The target is a bacterial UPF0033 domain-containing protein: METLDLRGLLCPLTWARTKYALSRLKPGADLLVLVDHRPAVPDIRRNAEETGNEVVSSRETDPGVWEMVLRKG

The starting binder is a nanobody of 123 residues: QVQLVESGGGLAQAGGSLRLSCAASGRTIDDFLDAWFRQPPGKEREFVAAGIDSDDETYYADSVKGRFTISRDNAKNTVYLQMNSLKPEDTAVYYCAAFDLAATSPSGEYEYWGQGTQVTVSS

Structure prediction before any mutation:
Amino acid sequence: METLDLRGLLCPLTWARTKYALSRLKPGADLLVLVDHRPAVPDIRRNAEETGNEVVSSRETDPGVWEMVLRKG
Amino acid sequence: QVQLVESGGGLAQAGGSLRLSCAASGRTIDDFLDAWFRQPPGKEREFVAAGIDSDDETYYADSVKGRFTISRDNAKNTVYLQMNSLKPEDTAVYYCAAFDLAATSPSGEYEYWGQGTQVTVSS
Repeated sequence: METLDLRGLLCPLTWARTKYALSRLKPGADLLVLVDHRPAVPDIRRNAEETGNEVVSSRETDPGVWEMVLRKG
Repeated sequence: QVQLVESGGGLAQAGGSLRLSCAASGRTIDDFLDAWFRQPPGKEREFVAAGIDSDDETYYADSVKGRFTISRDNAKNTVYLQMNSLKPEDTAVYYCAAFDLAATSPSGEYEYWGQGTQVTVSS
């Protein structure tokens, strides 16, 4: 599973980086994304689903830090 | 090493225009996201605009949509921010940034920032 650390980035850069990473994956592959900008979580979820990808999980692992697992569609 | 140098800032009247330039030097960067941020007086740095060369996709903060345009000239390795219909609230230090989307090294440097250029808009 490939990991993408986006801590320190804001919307919409968090989605822009995530989109690029997903574009390089084969269908069914997973991507772990780290963000520390709270609005980035719903933004990545919305954009990933709109582009045919799946949000497998999303959880706050530390205060102000979220881990999202995305699956390439 | 990528180095970014902003230019084109200065004083403008409300309703006027300015064009900022961000010259990149060092390595040629392929597959990178170019962005502009700004820091208004006494406030935190905020996002302005971004673009990805490979997708020709652009992003703008709501406060600048329809007024600002990000573009690039790959032959000059330069990124631009065209700022039209300027308002006093656009007064800030503007920073260009570049994010290497193709970096494969986990310890590699992925983001680069310029030194900033002052933009002041008077009423």

The site has two parts. A helical stretch of the target presents Leu13, Trp15, Ala16, Arg17, Lys19, Tyr20 and Ser23, with Pro12 just before it. Beside it, a strand from Thr3 to Asp5 leads into a loop carrying Leu6, Arg7, Gly8 and Leu9.

Nothing here is measured: all structures and outcomes are predictions. Each round mutates the best binder so far, called the parent. Numbering runs sequentially along each chain, with no antibody scheme.

The first round introduces Ala35 to Leu in CDR1, Asp55 to Ala in CDR2 and Leu101 to Val in CDR3, and the predicted affinity is compromised. Neither the starting nanobody nor this variant can be placed reliably on the target, so there are no contacts to explain the result. The starting design remains the parent.

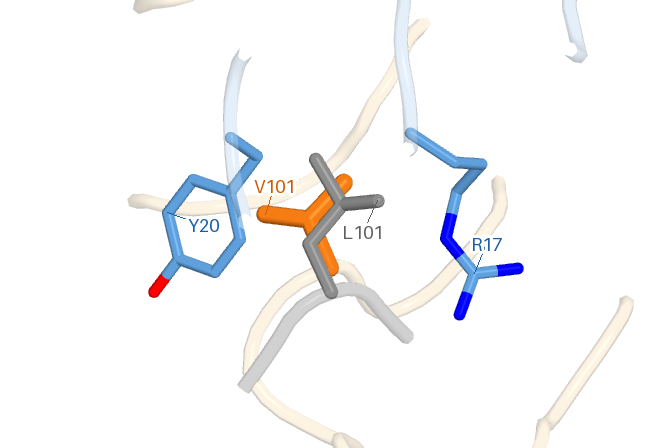
Leu101 to Val, with the old side chain in gray, the new one in orange, and target residues Arg17 and Tyr20 in blue. Only one of the repeated predictions is pictured each time, with dashes for its possible hydrogen bonds; the text goes by what most predictions agree on, which may be fewer bonds.

Glu57 to Asp in CDR2, together with Phe99 to Gln in CDR3, is expected to improve binding. The nanobody now takes up a well-defined position. Asp57 lies against target Lys19 and forms a salt bridge with it, while Gln99 hydrogen bonds to target Arg17.

Both suit a positively charged helix. Aspartate keeps the negative charge on a shorter, less flexible arm, and glutamine offers arginine an oxygen acceptor that phenylalanine lacks. Either could be responsible, and both are carried forward.

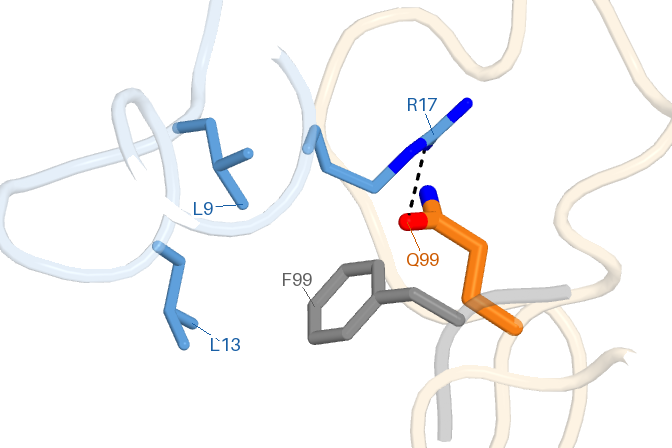
Phe99 to Gln, with target Leu9, Leu13 and Arg17.

What is modeled next is Asp57 to Glu, Thr104 to Met and Gly108 to Asp, and the combination appears to impair binding severely. In the parent, Asp57 pairs with target Lys19, Thr104 grazes target Thr3, and Gly108 skims the target from Asp5 to Leu9. The variant has no dependable placement at all.

The longer glutamate may fit the lysine poorly, or Asp108 may bring unwelcome charge near target Asp5, but the blame cannot be assigned. All three mutations are dropped.

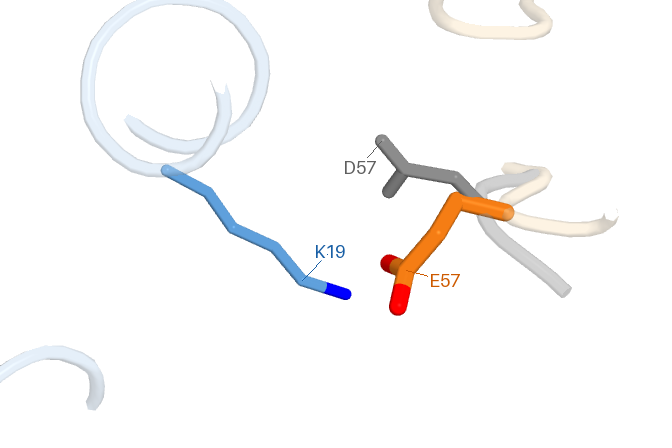
Asp57 to Glu beside target Lys19, with the variant laid onto the parent's pose.

The variant with Ala50 to Ser, Tyr59 to Val and Tyr110 to Ile shows roughly unchanged predicted binding. Ser50 brushes target Leu13, as alanine does, and also Ala16. Val59 still covers target Pro12 and Ala16, and Ile110 keeps the contact with target Leu13 while adding Leu9.

Elsewhere, binder Leu33 and Phe37 meet target Leu13, and binder Asp53 hydrogen bonds to target Tyr20. However, binder Ile52 leaves target Ala16 and the Asp57 salt bridge disappears. Gains and losses may simply cancel, and the parent stays.

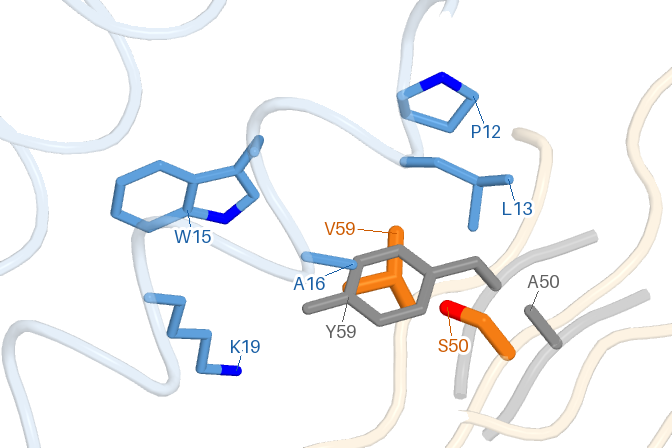
Tyr59 to Val and Ala50 to Ser, with target Pro12, Leu13, Trp15, Ala16 and Lys19.

What Tyr110 to Phe does to computed binding, relative to the parent, is improve it. Both rings rest on target Leu13, so the contacts alone do not explain the gain. The only chemical difference is a hydroxyl, which is costly to remove from water when it has no hydrogen bond partner. A purely nonpolar ring plausibly makes a better neighbor for leucine. Phe110 is kept.

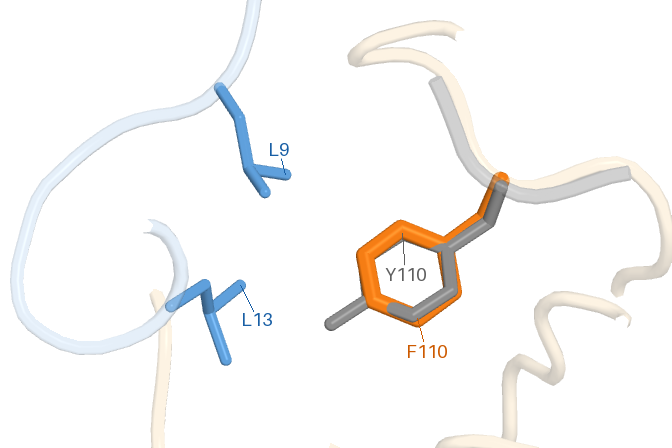
Tyr110 to Phe, with target Leu9 and Leu13.

Our model suggests that Pro106 to Arg, in CDR3, enhances recognition of the target. Proline makes only glancing contact with target Asp5, whereas arginine lies against both Asp5 and Arg7 and forms a salt bridge with the aspartate. Sitting near the positive charge of target Arg7 is apparently an affordable cost.

Binder Ser107 also gains a backbone-to-backbone hydrogen bond with target Asp5, and binder Leu33 settles on target Leu13. Removing the rigid proline may help the loop line up with the target strand. Arg106 joins the parent.

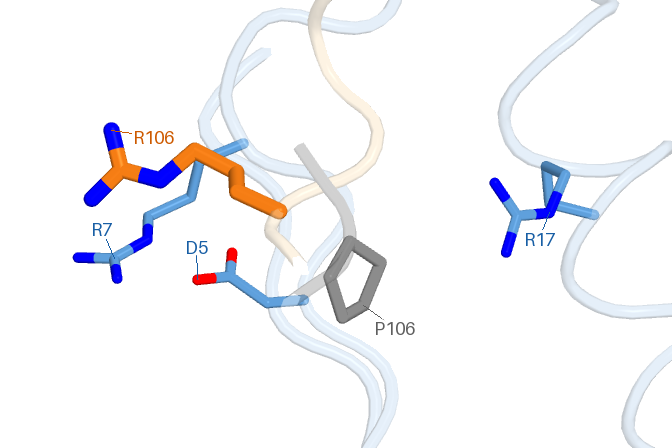
Pro106 to Arg, with target Asp5, Arg7 and Arg17.

Introduced into this parent, the reversal Phe110 to Tyr gives a predicted affinity that is badly compromised. Where phenylalanine sits on target Leu13, tyrosine now finds no lasting contact, and binder Arg106 stops packing against target Asp5. Tyrosine does reach Leu13 in an earlier parent, so it can fit, but both direct comparisons suggest that its hydroxyl is a liability. Phe110 stays.

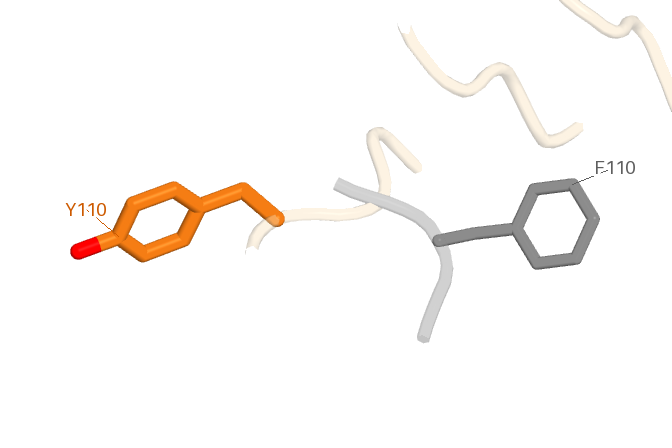
Phe110 to Tyr, with the parent laid onto the new pose and no target residue close enough to draw.

Ile52 to Val and Tyr59 to Arg, both in CDR2, are expected to weaken binding greatly. In the parent, Ile52 leans on target Tyr20, and Tyr59 covers target Pro12 and Ala16. With both replaced, no convincing bound arrangement emerges.

Valine at 59 preserves that packing in an earlier round, whereas arginine would put a charge on a nonpolar patch of an already positive helix. That is a plausible cause, though shortening Ile52 could matter too. Neither mutation is kept.

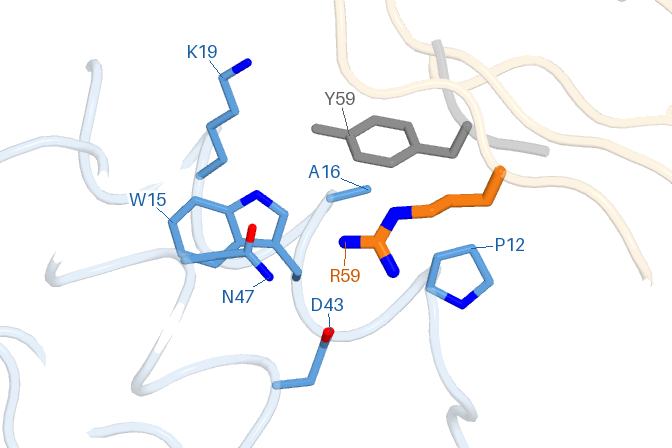
Tyr59 to Arg, with target residues including Pro12, Trp15, Ala16 and Lys19.

The mutation modeled in this round is Ala103 to Arg, and it appears to enhance binding. Alanine has no persistent partner, while Arg103 hydrogen bonds to target Arg17 through its backbone. Binder Leu101 gains a backbone hydrogen bond to the same arginine, and binder Thr104 now packs against target Leu4 and pairs its backbone with that of target Asp5.

Since the new bonds involve the main chain, the benefit probably comes from the shape of CDR3 more than from the added charge. Arg103 is carried forward.

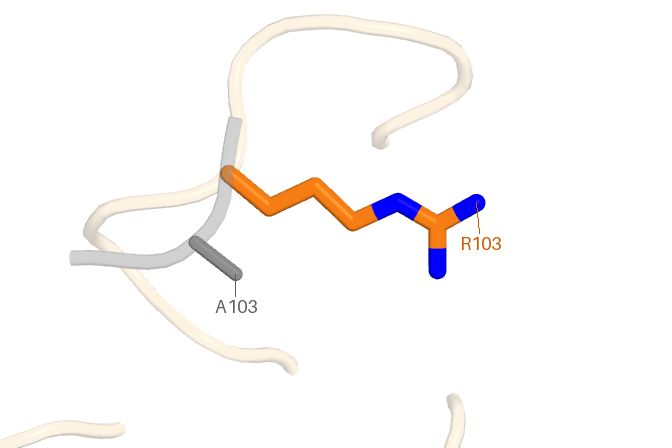
Ala103 to Arg, with no target residue near enough to be drawn.

The Leu101 to Ser variant shows sharply reduced binding in the prediction. Leucine lies against target Arg17 and Tyr20, with its backbone bonded to Arg17. Serine manages only a backbone hydrogen bond to Tyr20, and the nanobody shifts.

Binder Leu33 moves from target Leu13 to Tyr20, and binder Ile52 and Tyr59 find target Lys19 and Trp15, but the backbone bonds of binder Arg103 and Thr104 are lost. Leucine's nonpolar bulk seems to anchor the loop, and the parent retains it.

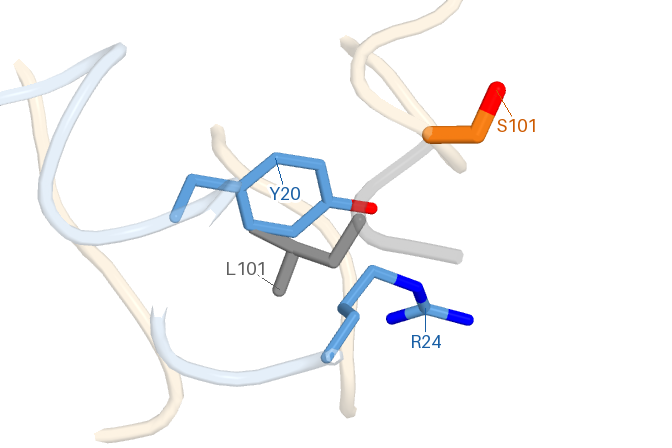
Leu101 to Ser, with target Tyr20 and Arg24 and the parent laid onto the new pose.

What Asp55 to Glu, Asp56 to Gly and Ser107 to Gly do together is improve predicted binding. Asp55 has no stable hold on the target, but the longer Glu55 reaches target Tyr20 and forms a salt bridge with target Arg24. Position 56 makes no regular contact before or after.

In CDR3, Gly107 keeps the backbone bond to target Asp5, and neighboring Gly108 gains one to target Arg7, perhaps because the loop bends more freely. Binder Leu33 loses touch with target Leu13. The three mutations advance together, their separate contributions unknown.

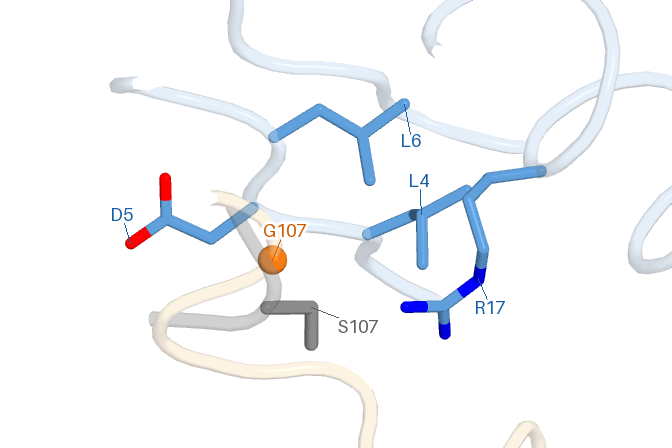
Ser107 to Gly, with target Leu4, Asp5, Leu6 and Arg17.

Our model suggests that Thr28 to Ser and Asp34 to Met in CDR1, with Asp53 to Phe in CDR2, enhance recognition of the target. None of these positions touches it consistently in either design, so their own contacts offer no explanation. Their neighbors do change: binder Leu33 returns to target Leu13, and binder Ile52 picks up target Ala16. Replacing the adjacent aspartates may help these nonpolar residues settle. All three mutations are kept.

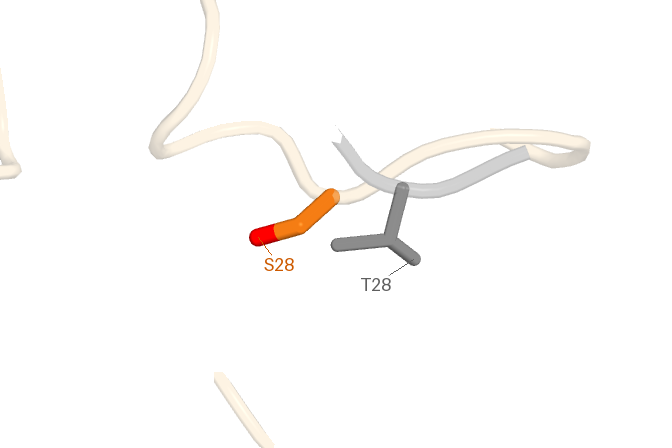
Thr28 to Ser, with no target residue within drawing range.

Introduced into CDR3, Thr104 to Tyr and Gly108 to Ser give a computed affinity that is about conserved. Tyr104 keeps the backbone bond to target Asp5 and extends its packing from target Leu4 to Glu2, Thr3 and Ala21. Ser108 trades glycine's backbone pairing with target Arg7 for a side-chain bond to that residue's backbone, and lies against target Gly8 and Leu9. Touching more of the target brings no evident benefit, so the parent stands.

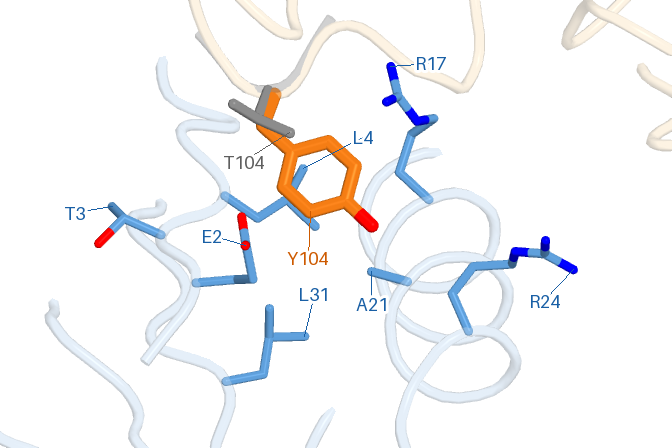
Thr104 to Tyr, with target residues including Glu2, Thr3, Leu4 and Ala21.

Phe110 to Leu is expected to leave binding much as it is. Leucine only brushes target Leu9 and Leu13, but binder Phe37 comes into contact with Leu13 and may compensate. Backbone pairing with target Asp5 passes from binder Gly107 to Gly108, though Gly107 still hydrogen bonds to that aspartate. Position 110 seems to need nonpolar character more than a ring. The parent keeps phenylalanine.

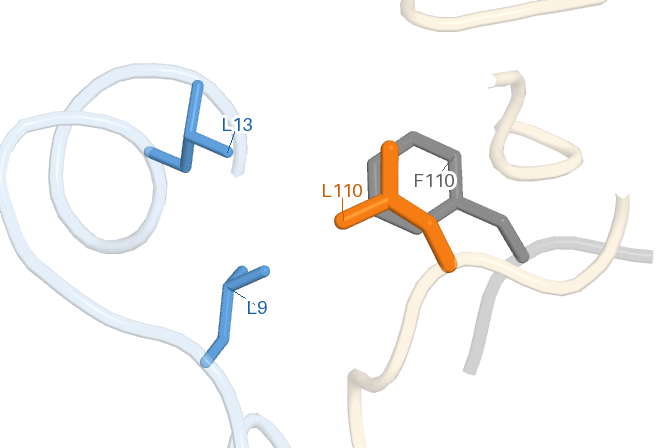
Phe110 to Leu, with target Leu9 and Leu13.

What is modeled in this case is Asp100 to Ser, and it appears to leave binding essentially unaffected. Either residue makes only marginal contact with target Arg17. The aspartate forms no salt bridge there, which may be why its charge is dispensable. The mutation is not taken up.

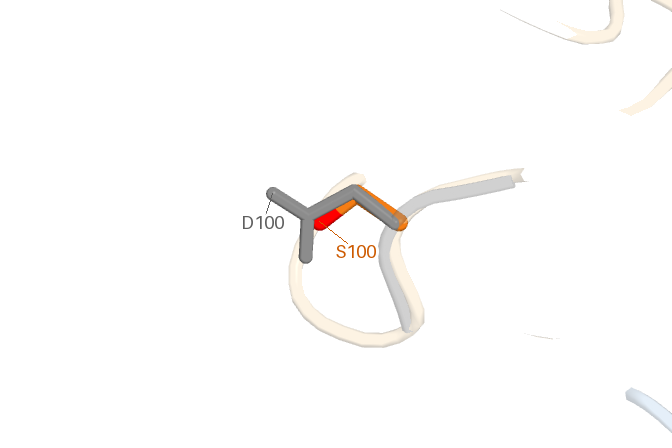
Asp100 to Ser, with no target residue close enough to appear.

The variant with Gln99 to Glu, Leu101 to Trp and Thr104 to His shows greatly reduced predicted binding. Glu99 turns the hydrogen bond with target Arg17 into a salt bridge. Trp101 leaves that arginine and spreads over target Glu2, Tyr20, Ala21, Arg24 and Leu25. His104 stays on target Leu4 but gives up backbone pairing with Asp5 for a bond to the backbone of target Thr3.

The nanobody also shifts, separating binder Leu33, Ile52 and Glu55 from target Leu13, Ala16 and Tyr20, respectively. The bulky tryptophan may be displacing it, though no single mutation is isolated here. All three are discarded.

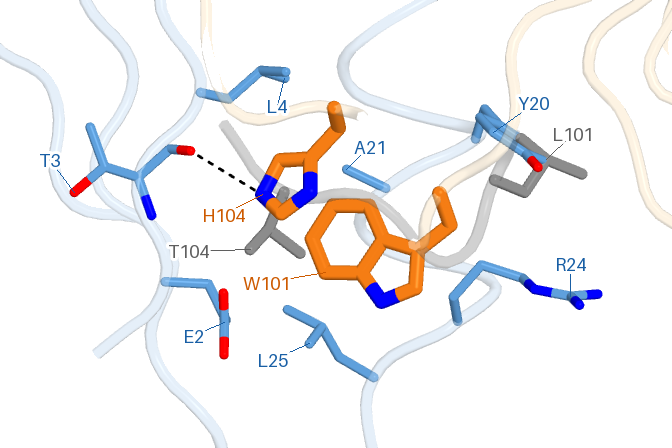
Leu101 to Trp and Thr104 to His, with the parent laid onto the new pose and target residues including Thr3, Leu4, Tyr20 and Arg24.

The best design overall is the parent formed when Thr28 to Ser, Asp34 to Met and Asp53 to Phe are added. It also carries Asp55 to Glu, Asp56 to Gly, Glu57 to Asp, Phe99 to Gln, Ala103 to Arg, Pro106 to Arg, Ser107 to Gly and Tyr110 to Phe. It is predicted to bind far better than the start, through a confidently modeled interface.

Its sequence is: QVQLVESGGGLAQAGGSLRLSCAASGRSIDDFLMAWFRQPPGKEREFVAAGIFSEGDTYYADSVKGRFTISRDNAKNTVYLQMNSLKPEDTAVYYCAAQDLARTSRGGEFEYWGQGTQVTVSS

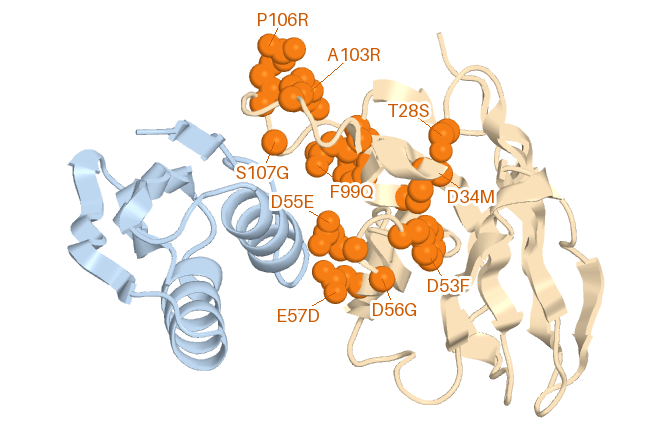
The whole final complex, with the target in pale blue, the binder in pale orange and side chains that differ from the start as orange spheres.

Against this target, the predictions favor nonpolar cover along the helix. Binder Leu33, framework Phe47 and Phe110 gather around target Leu13, with leucine an acceptable substitute at 110. Binder Tyr59 and Ile52 cover target Pro12, Ala16 and Tyr20 between them, and a medium-sized Leu101 fits against target Arg17 and Tyr20.

Around that core, they favor a short acid at binder position 57 for target Lys19, a hydrogen bond acceptor such as Gln99 for target Arg17, and the reach of Glu55 toward target Tyr20, although each of these arrives alongside other mutations. They also favor a CDR3 that offers its backbone: positions 101 and 103 to target Arg17, and Thr104, Gly107 and Gly108 to target Asp5 and Arg7. Arginines at 103 and 106 seem to help set up that shape.

The changes to avoid are tyrosine at binder position 110, serine at 101 and proline at 106. On the weaker evidence of combined mutations, tryptophan at 101, arginine at 59, glutamate at 57 and aspartate at 108 are also suspect. In these predictions, new contacts do not make up for pulling the CDR3 backbone away from its partners.